The target is a DUF2488 family protein from an unclassified Synechococcus.

Target sequence: MDTYYFVAASERFLTEEEPLEEVLRERARDYSEKGKTIDFWLVRQPRFLDCDELTDQTKAVPRPAAAVISTDSTFIDFMKLRLEYVLKGSFNAPSAAVPDPLASNQTT

Starting nanobody, numbered sequentially along the chain: EVQLVESGGGVVQPGGSLRLSCAASGSSIAGKVLAWYRQAPGKQRELVALINTDGETYSADSVKGRFTISRVNAKDTVYLQMNSLRPEDTALYYCYMMSKRLIFVDVYWGQGTLVTVSS

The predicted pose of the binder on its target:
């Protein structure tokens, strides 16, 4: 069981209105150069936002939502400062409430 | 093209058993997260059971002790053993697969198999 940190907002905000994908790909390149294992993800329609323990704090986030999730709290703090109007939070997974931290309700 | 095909649904009396199967094609299930979801008429789709890449399983409270998820990677198949079935288990049951691709996740759903529990 690990602690996961996140920033969340509408899917449109995080995937269309901000150039966030570019930032995340650059960070992934830096990880590759340093031999680091990826510990951050962009997840569309993340399931954890709707678990009972979080629903009071996440209900204000417009759906469909998206989140940047990481085990690196410093990175998520940076993302909160960069993005200003996102919800920041954390959860533990795997757990009864969140069996998988990266599960998505997205349809293909 | 990745496809998930469920089978094993049907009509069964209360207290009966069914075993659902989900066969994956176009992708291996090894290294993927697998789950079963269900949707009853007029209800939202809900998680029933999940098996992670490490083989750890999780079941919803409403089905604990009665339903068991399992996987056979060599057959690219995930199963749901459903015992002590009740009328409230009546639903369309969906197979779900999730994989990581660098910083993204890919999600796949089956078309569903109907389970009806009635006398």

All structures and outcomes here are computed rather than measured, with effects on binding inferred from how well each modelled interface scores.

## Round 1

The first mutation is L to G at position 102, a CDR3 residue resting against target A28 and I38. The variant scores above the starting design and becomes the reference, the best design so far. Glycine only grazes target I38 and W41, so the gain may come from relieved crowding or a freer backbone.

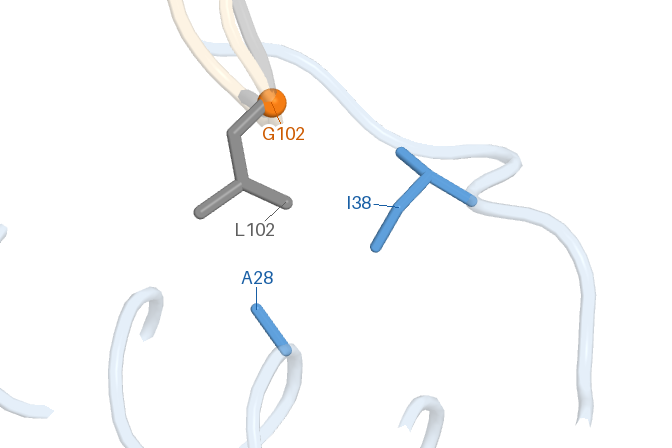
L to G at position 102 near target A28 and I38, with the old side chain gray, the new one orange and target residues blue. These views use one predicted model apiece and draw its polar contacts as dashes; the text goes by what most predictions agree on, which may be fewer bonds.

## Round 2

At position 100 in CDR3, K changes to L; the lysine lies against target L102. Predicted affinity is essentially unchanged, and the reference stays. Leucine touches target W41 and L102, while binder I103 loses target R25. The lysine's charge appears dispensable.

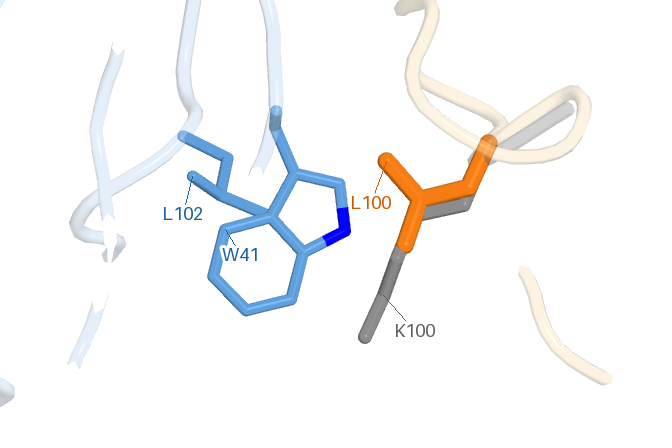
K to L at position 100, with target W41 and L102.

## Round 3

Four mutations come together: Y to V at position 58, Y to W at 96, I to N at 103 and F to L at 104. Binder Y58, in CDR2, covers target P94, S95 and P99, and Y96 hydrogen-bonds to the backbone of target S104. Binder I103 contacts target L24, R25, I38 and F40 and shares a backbone hydrogen bond with L42, while F104 meets target E21, R25 and L42.

The variant scores far below the reference, with no reliable binding pose. Polar asparagine in a largely hydrophobic site is one possible cause among several.

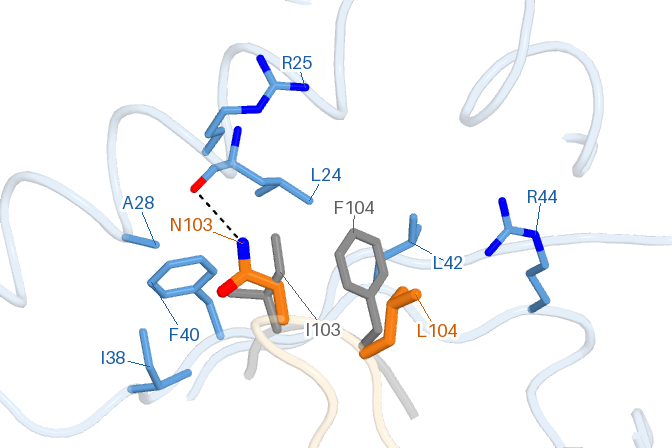
I to N at position 103 and F to L at 104, with target L24, R25, F40 and L42.

## Round 4

This round pairs Y to R at position 58, over target P94, S95 and P99, with V to I at 107, which brushes target S104, Q106 and T108. The pair is expected to hurt greatly, and the model cannot place the binder with confidence. Arginine may replace a ring on prolines poorly, though neither mutation is tested alone.

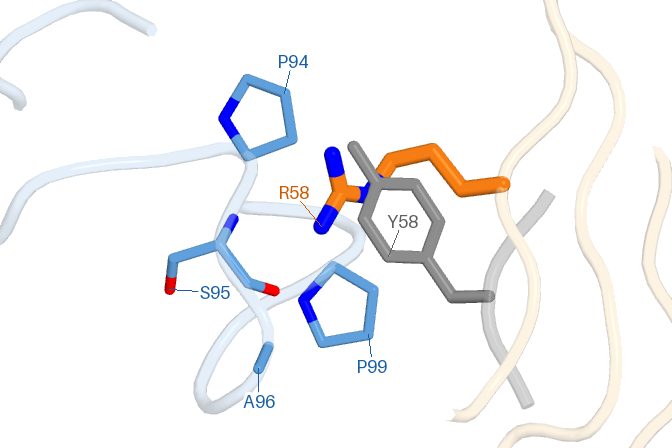
Y to R at position 58, with target P94, S95 and P99.

## Round 5

The mutations are L to K at position 50, Y to F at 58, G to D at 102 and I to E at 103. The first two sites, in CDR2, share target P99; the others lie by target I38. Predicted affinity is far lower, and no dependable pose emerges. Three new charges beside largely nonpolar surfaces plausibly cost too much to bury.

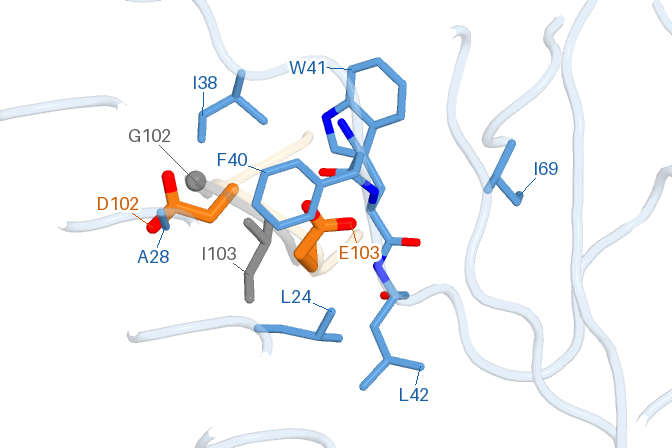
G to D at position 102 and I to E at 103, overlaid on the reference pose, with target L24, I38 and F40.

## Round 6

Here M to R at position 98, a CDR3 site touching target L102, accompanies I to S at 103, in the hydrophobic site around target F40. The variant scores far above the reference and replaces it.

Arginine retains the contact with target L102 and adds a salt bridge to target D100. Serine keeps target F40 and the backbone bond to L42 but gives up L24, R25 and I38. In the framework, Y37 takes over from L47 against target R47. The salt bridge is the likeliest source of the gain, although it is not isolated.

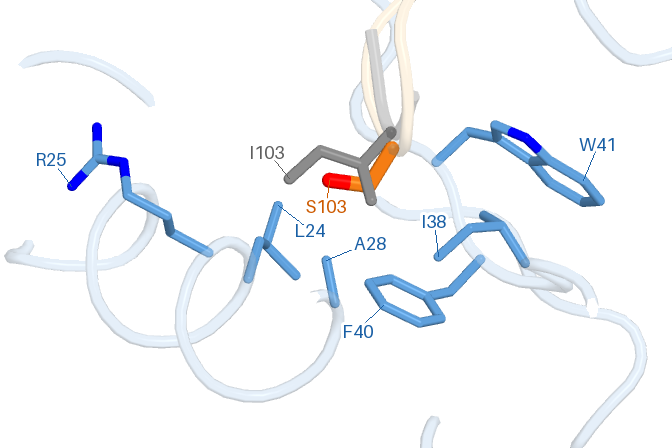
I to S at position 103, with target L24, R25, I38 and F40.

## Round 7

This variant carries A to S at position 30, Y to F at 58, S to I at 103 and F to L at 104. Binder A30, in CDR1, has no stable contact, and Y58 covers the target prolines. Binder S103 meets target F40 and L42, and F104 meets target E21, L24 and L42.

Predicted affinity is higher, and all four are carried forward. Binder S30 makes no steady contact either, F58 keeps the tyrosine's partners, and L104 holds target E21 and L42. Isoleucine regains target L24 and I38, which may explain the improvement.

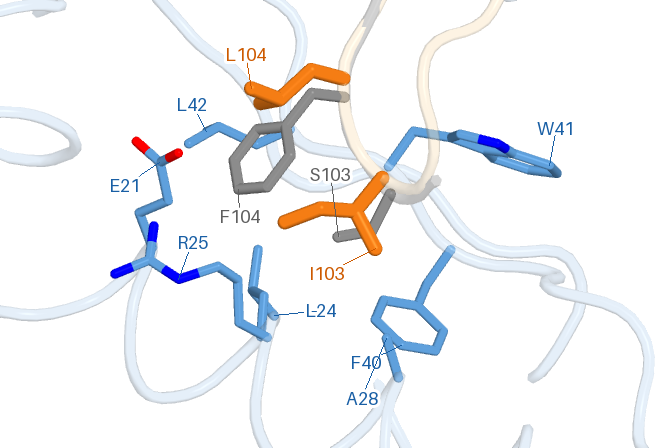
S to I at position 103 and F to L at 104, with target E21, L24, F40 and L42.

## Round 8

Next come K to R at position 100, against target W41 and L102, and L to P at 104, against target E21 and L42. The result scores far below the reference and lacks a credible pose. Proline could distort the neighbouring backbone that bonds to target L42.

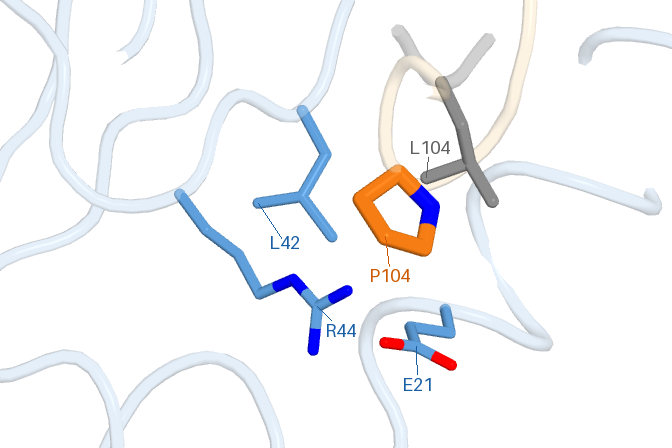
L to P at position 104, with target E21, L42 and R44.

## Round 9

The mutation F to Y at position 58, on the target prolines, joins R to E at 98, the partner of target D100. Together they are expected to hurt severely. Tyrosine keeps the same contacts, but glutamate puts a negative charge beside target D100, and binder V33 loses its contact with that aspartate. Since earlier references accommodate tyrosine, charge repulsion is the probable cause.

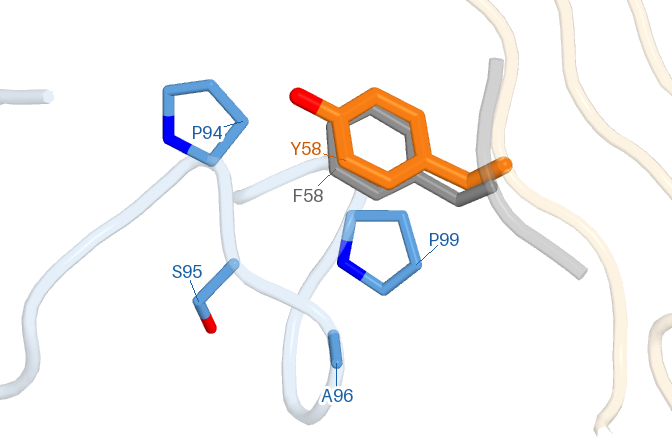
F to Y at position 58, with target P94, S95 and P99.

## Round 10

The mutations are L to H at position 50, I to V at 103, V to I at 105 and D to A at 106. Binder L50 touches target P99, and I103 fills the site by target F40. Binder V105 contacts target V43 and L102 and bonds through its backbone to target Q106, which D106 only skims.

The variant scores below the reference. Binder H50 adds target D100, V103 keeps its partners, I105 adds target W41, and A106 loses touch. These contacts do not explain the decline.

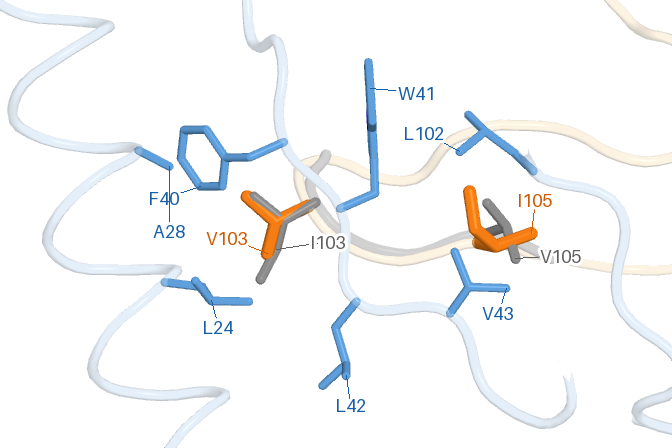
I to V at position 103 and V to I at 105, with target F40, W41, V43 and L102.

## Round 11

This round combines V to T at position 33, F to I at 58, G to A at 102 and L to F at 104. The old residues lie, respectively, by target D100, the prolines, I38 and W41, and E21 and L42.

Predicted affinity is much lower. Binder T33 scarcely reaches target D100, I58 keeps only P99, A102 stays marginal, and F104 trades target L42 for R25. Thinner packing at several sites may add up.

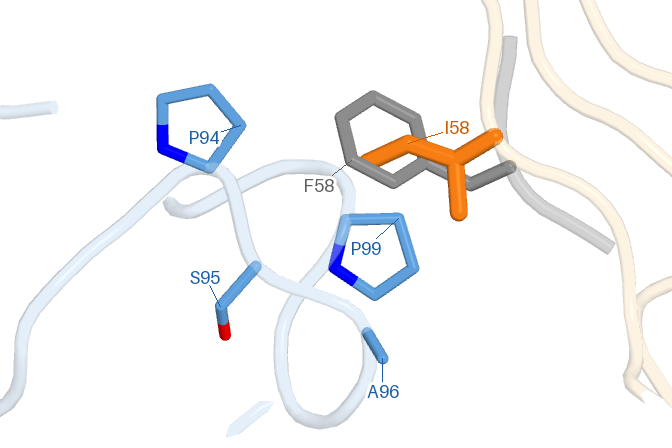
F to I at position 58, with target P94, S95 and P99.

## Round 12

The variant has L to K at position 50 and F to T at 58, both on target P99, R to Y at 98, opposite target D100, and V to T at 107, against target S104 and Q106. It scores far below the reference, with no trustworthy pose. Losing the salt bridge along with nonpolar packing is a plausible reason.

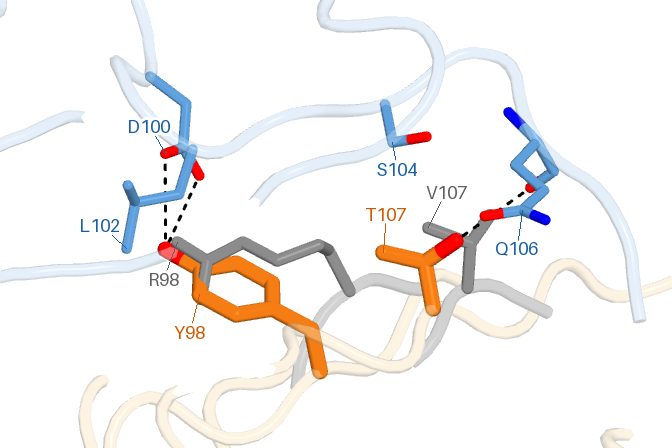
R to Y at position 98 and V to T at 107, with target D100, L102, S104 and Q106.

## Round 13

Here R to W at position 98, which pairs with target D100, comes with L to N at 104, which rests on target E21 and L42. The combination is expected to hurt badly, and placement becomes uncertain. Tryptophan cannot form a salt bridge and asparagine offers less nonpolar surface, so both may contribute.

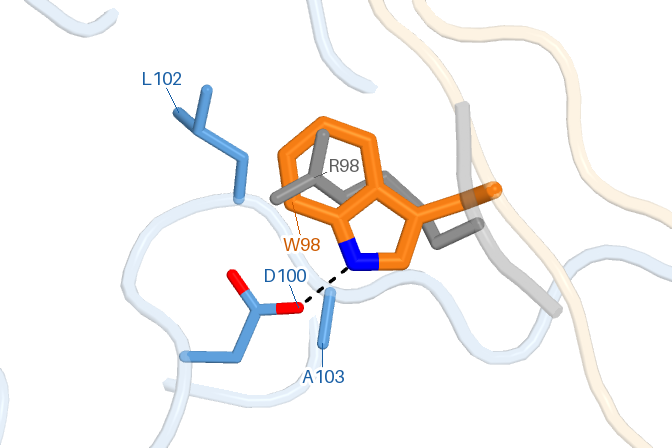
R to W at position 98, with target D100, L102 and A103.

## Round 14

The mutation K to L at position 100 returns, now where lysine contacts both target W41 and L102. It scores level with the reference and is not kept. Leucine touches both only lightly, and binder V105 loses target L102, suggesting some slack in this patch.

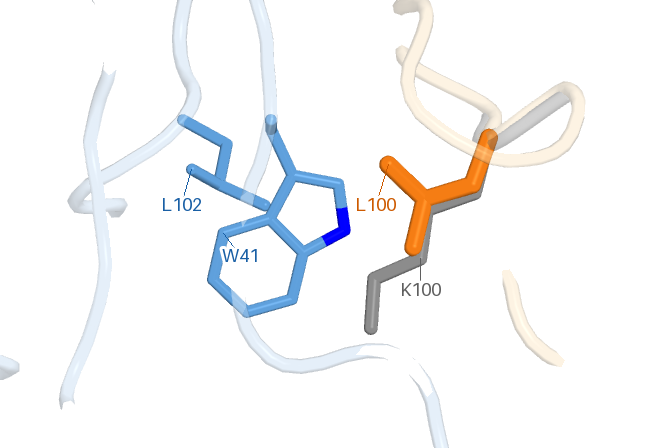
K to L at position 100, beside target W41 and L102.

## Round 15

This round joins K to I at position 100, on target W41 and L102, with I to G at 103, on target L24, I38 and F40. Predicted affinity is far lower. Binder I100 keeps the lysine's partners, whereas G103 retains only the backbone bond to target L42, and binder V107 loses target Q106. The emptied hydrophobic site probably contributes.

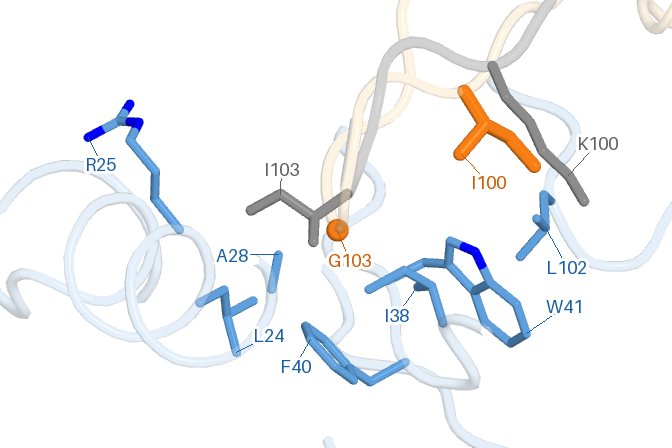
K to I at position 100 and I to G at 103, with target L24, F40, W41 and L102.

## Round 16

The mutations Y to S at position 96 and R to Y at 98 alter the partners of the target S104 backbone and target D100. The variant scores far below the reference, and its pose is unresolved. Serine is probably too short for the hydrogen bond, and tyrosine lacks the positive charge.

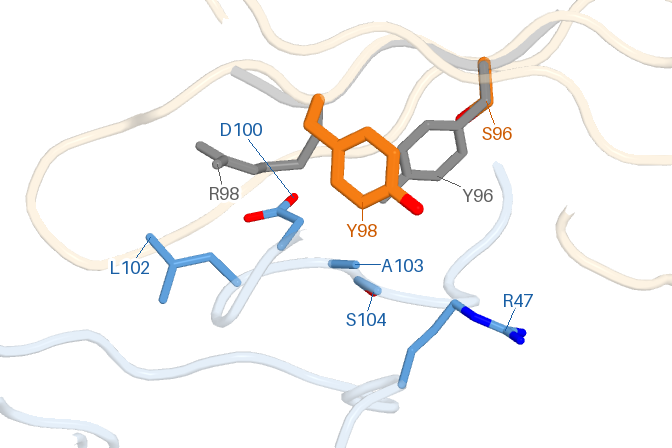
Y to S at position 96 and R to Y at 98, overlaid on the reference pose, with target D100, L102 and S104.

## Round 17

The set is F to N at position 58, Y to K at 96, K to V at 100 and L to H at 104. These sites face, in order, the target prolines, the S104 backbone, W41 and L102, and E21 and L42.

The set is expected to hurt. Binder K96 preserves the hydrogen bond, but N58 keeps only target P99, and V100 and H104 make faint contact. Reduced packing is the likely cost.

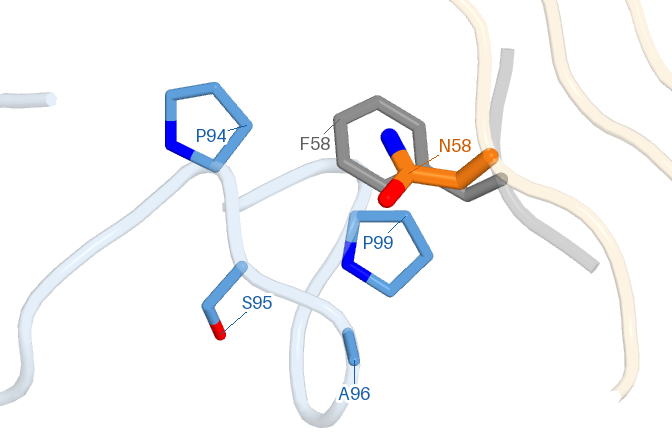
F to N at position 58, with target P94, S95 and P99.

## Round 18

The single mutation is I to G at position 103, where isoleucine nestles among target L24, I38 and F40. Predicted affinity is lower. The backbone bond to target L42 survives while the side-chain contacts vanish, supporting a role for nonpolar bulk. The steeper fall in round 15 suggests that isoleucine at 100 adds a cost in that setting.

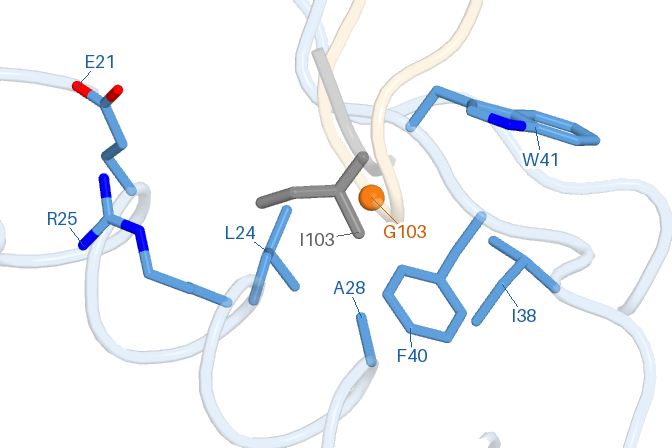
I to G at position 103, with target L24, I38 and F40.

## Round 19

This round pairs L to K at position 50, on target P99, with G to F at 102, close to target I38 and W41. The variant scores far below the reference, without a convincing pose. Phenylalanine may crowd the loop. Every variant with lysine at 50 also loses its pose, though that mutation never appears alone.

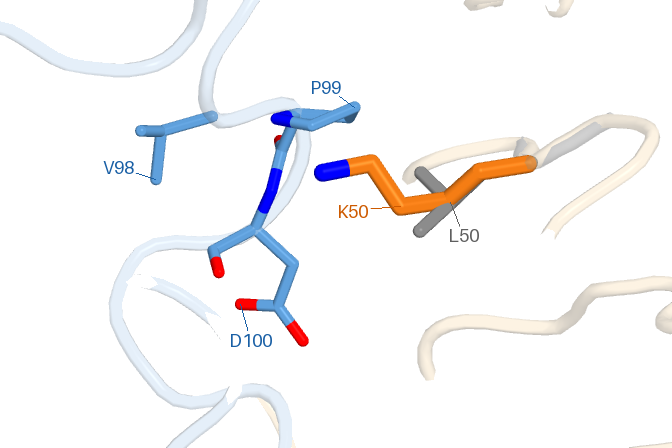
L to K at position 50, overlaid on the reference pose, with target V98, P99 and D100.

## What the predictions favor

The best design comes from round 7 and scores far above the start, with a confidently modelled interface. It carries A to S at position 30, Y to F at 58, M to R at 98, L to G at 102 and F to L at 104.

Final sequence: EVQLVESGGGVVQPGGSLRLSCAASGSSISGKVLAWYRQAPGKQRELVALINTDGETFSADSVKGRFTISRVNAKDTVYLQMNSLRPEDTALYYCYMRSKRGILVDVYWGQGTLVTVSS

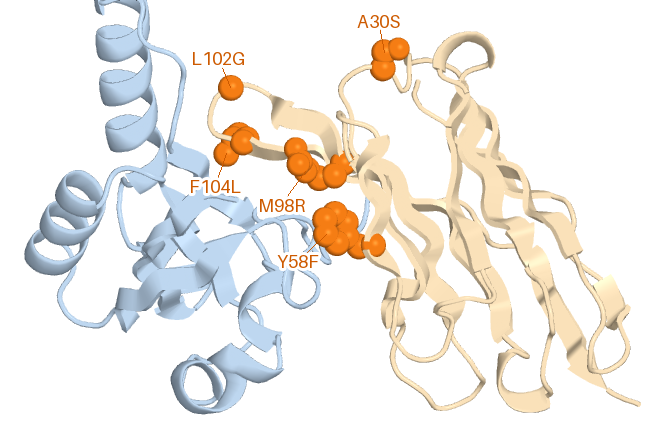
The final complex, with the target pale blue, the binder pale orange and side chains that differ from the start as orange spheres.

CDR3 carries most of the interface. The predictions favor arginine at binder position 98, opposite target D100, and glycine over leucine at 102. At 103 they favor isoleucine against target L24, I38 and F40, with its backbone bonded to target L42, although serine is tolerated alongside arginine at 98. A nonpolar residue suits 104, and position 100 accepts lysine or leucine. Binder Y96, V105, V107 and framework W109 hold the target's tail at S104 and Q106, while framework Y37 bonds to target R47. In CDR2, leucine at 50 and an aromatic ring at 58 suit the target prolines.

The predictions argue against glycine at 103 and, less directly because the mutations come in combinations, against a negative or aromatic residue at 98, charge at 50 or 103, bulk at 102, proline at 104 and loss of the ring at 58.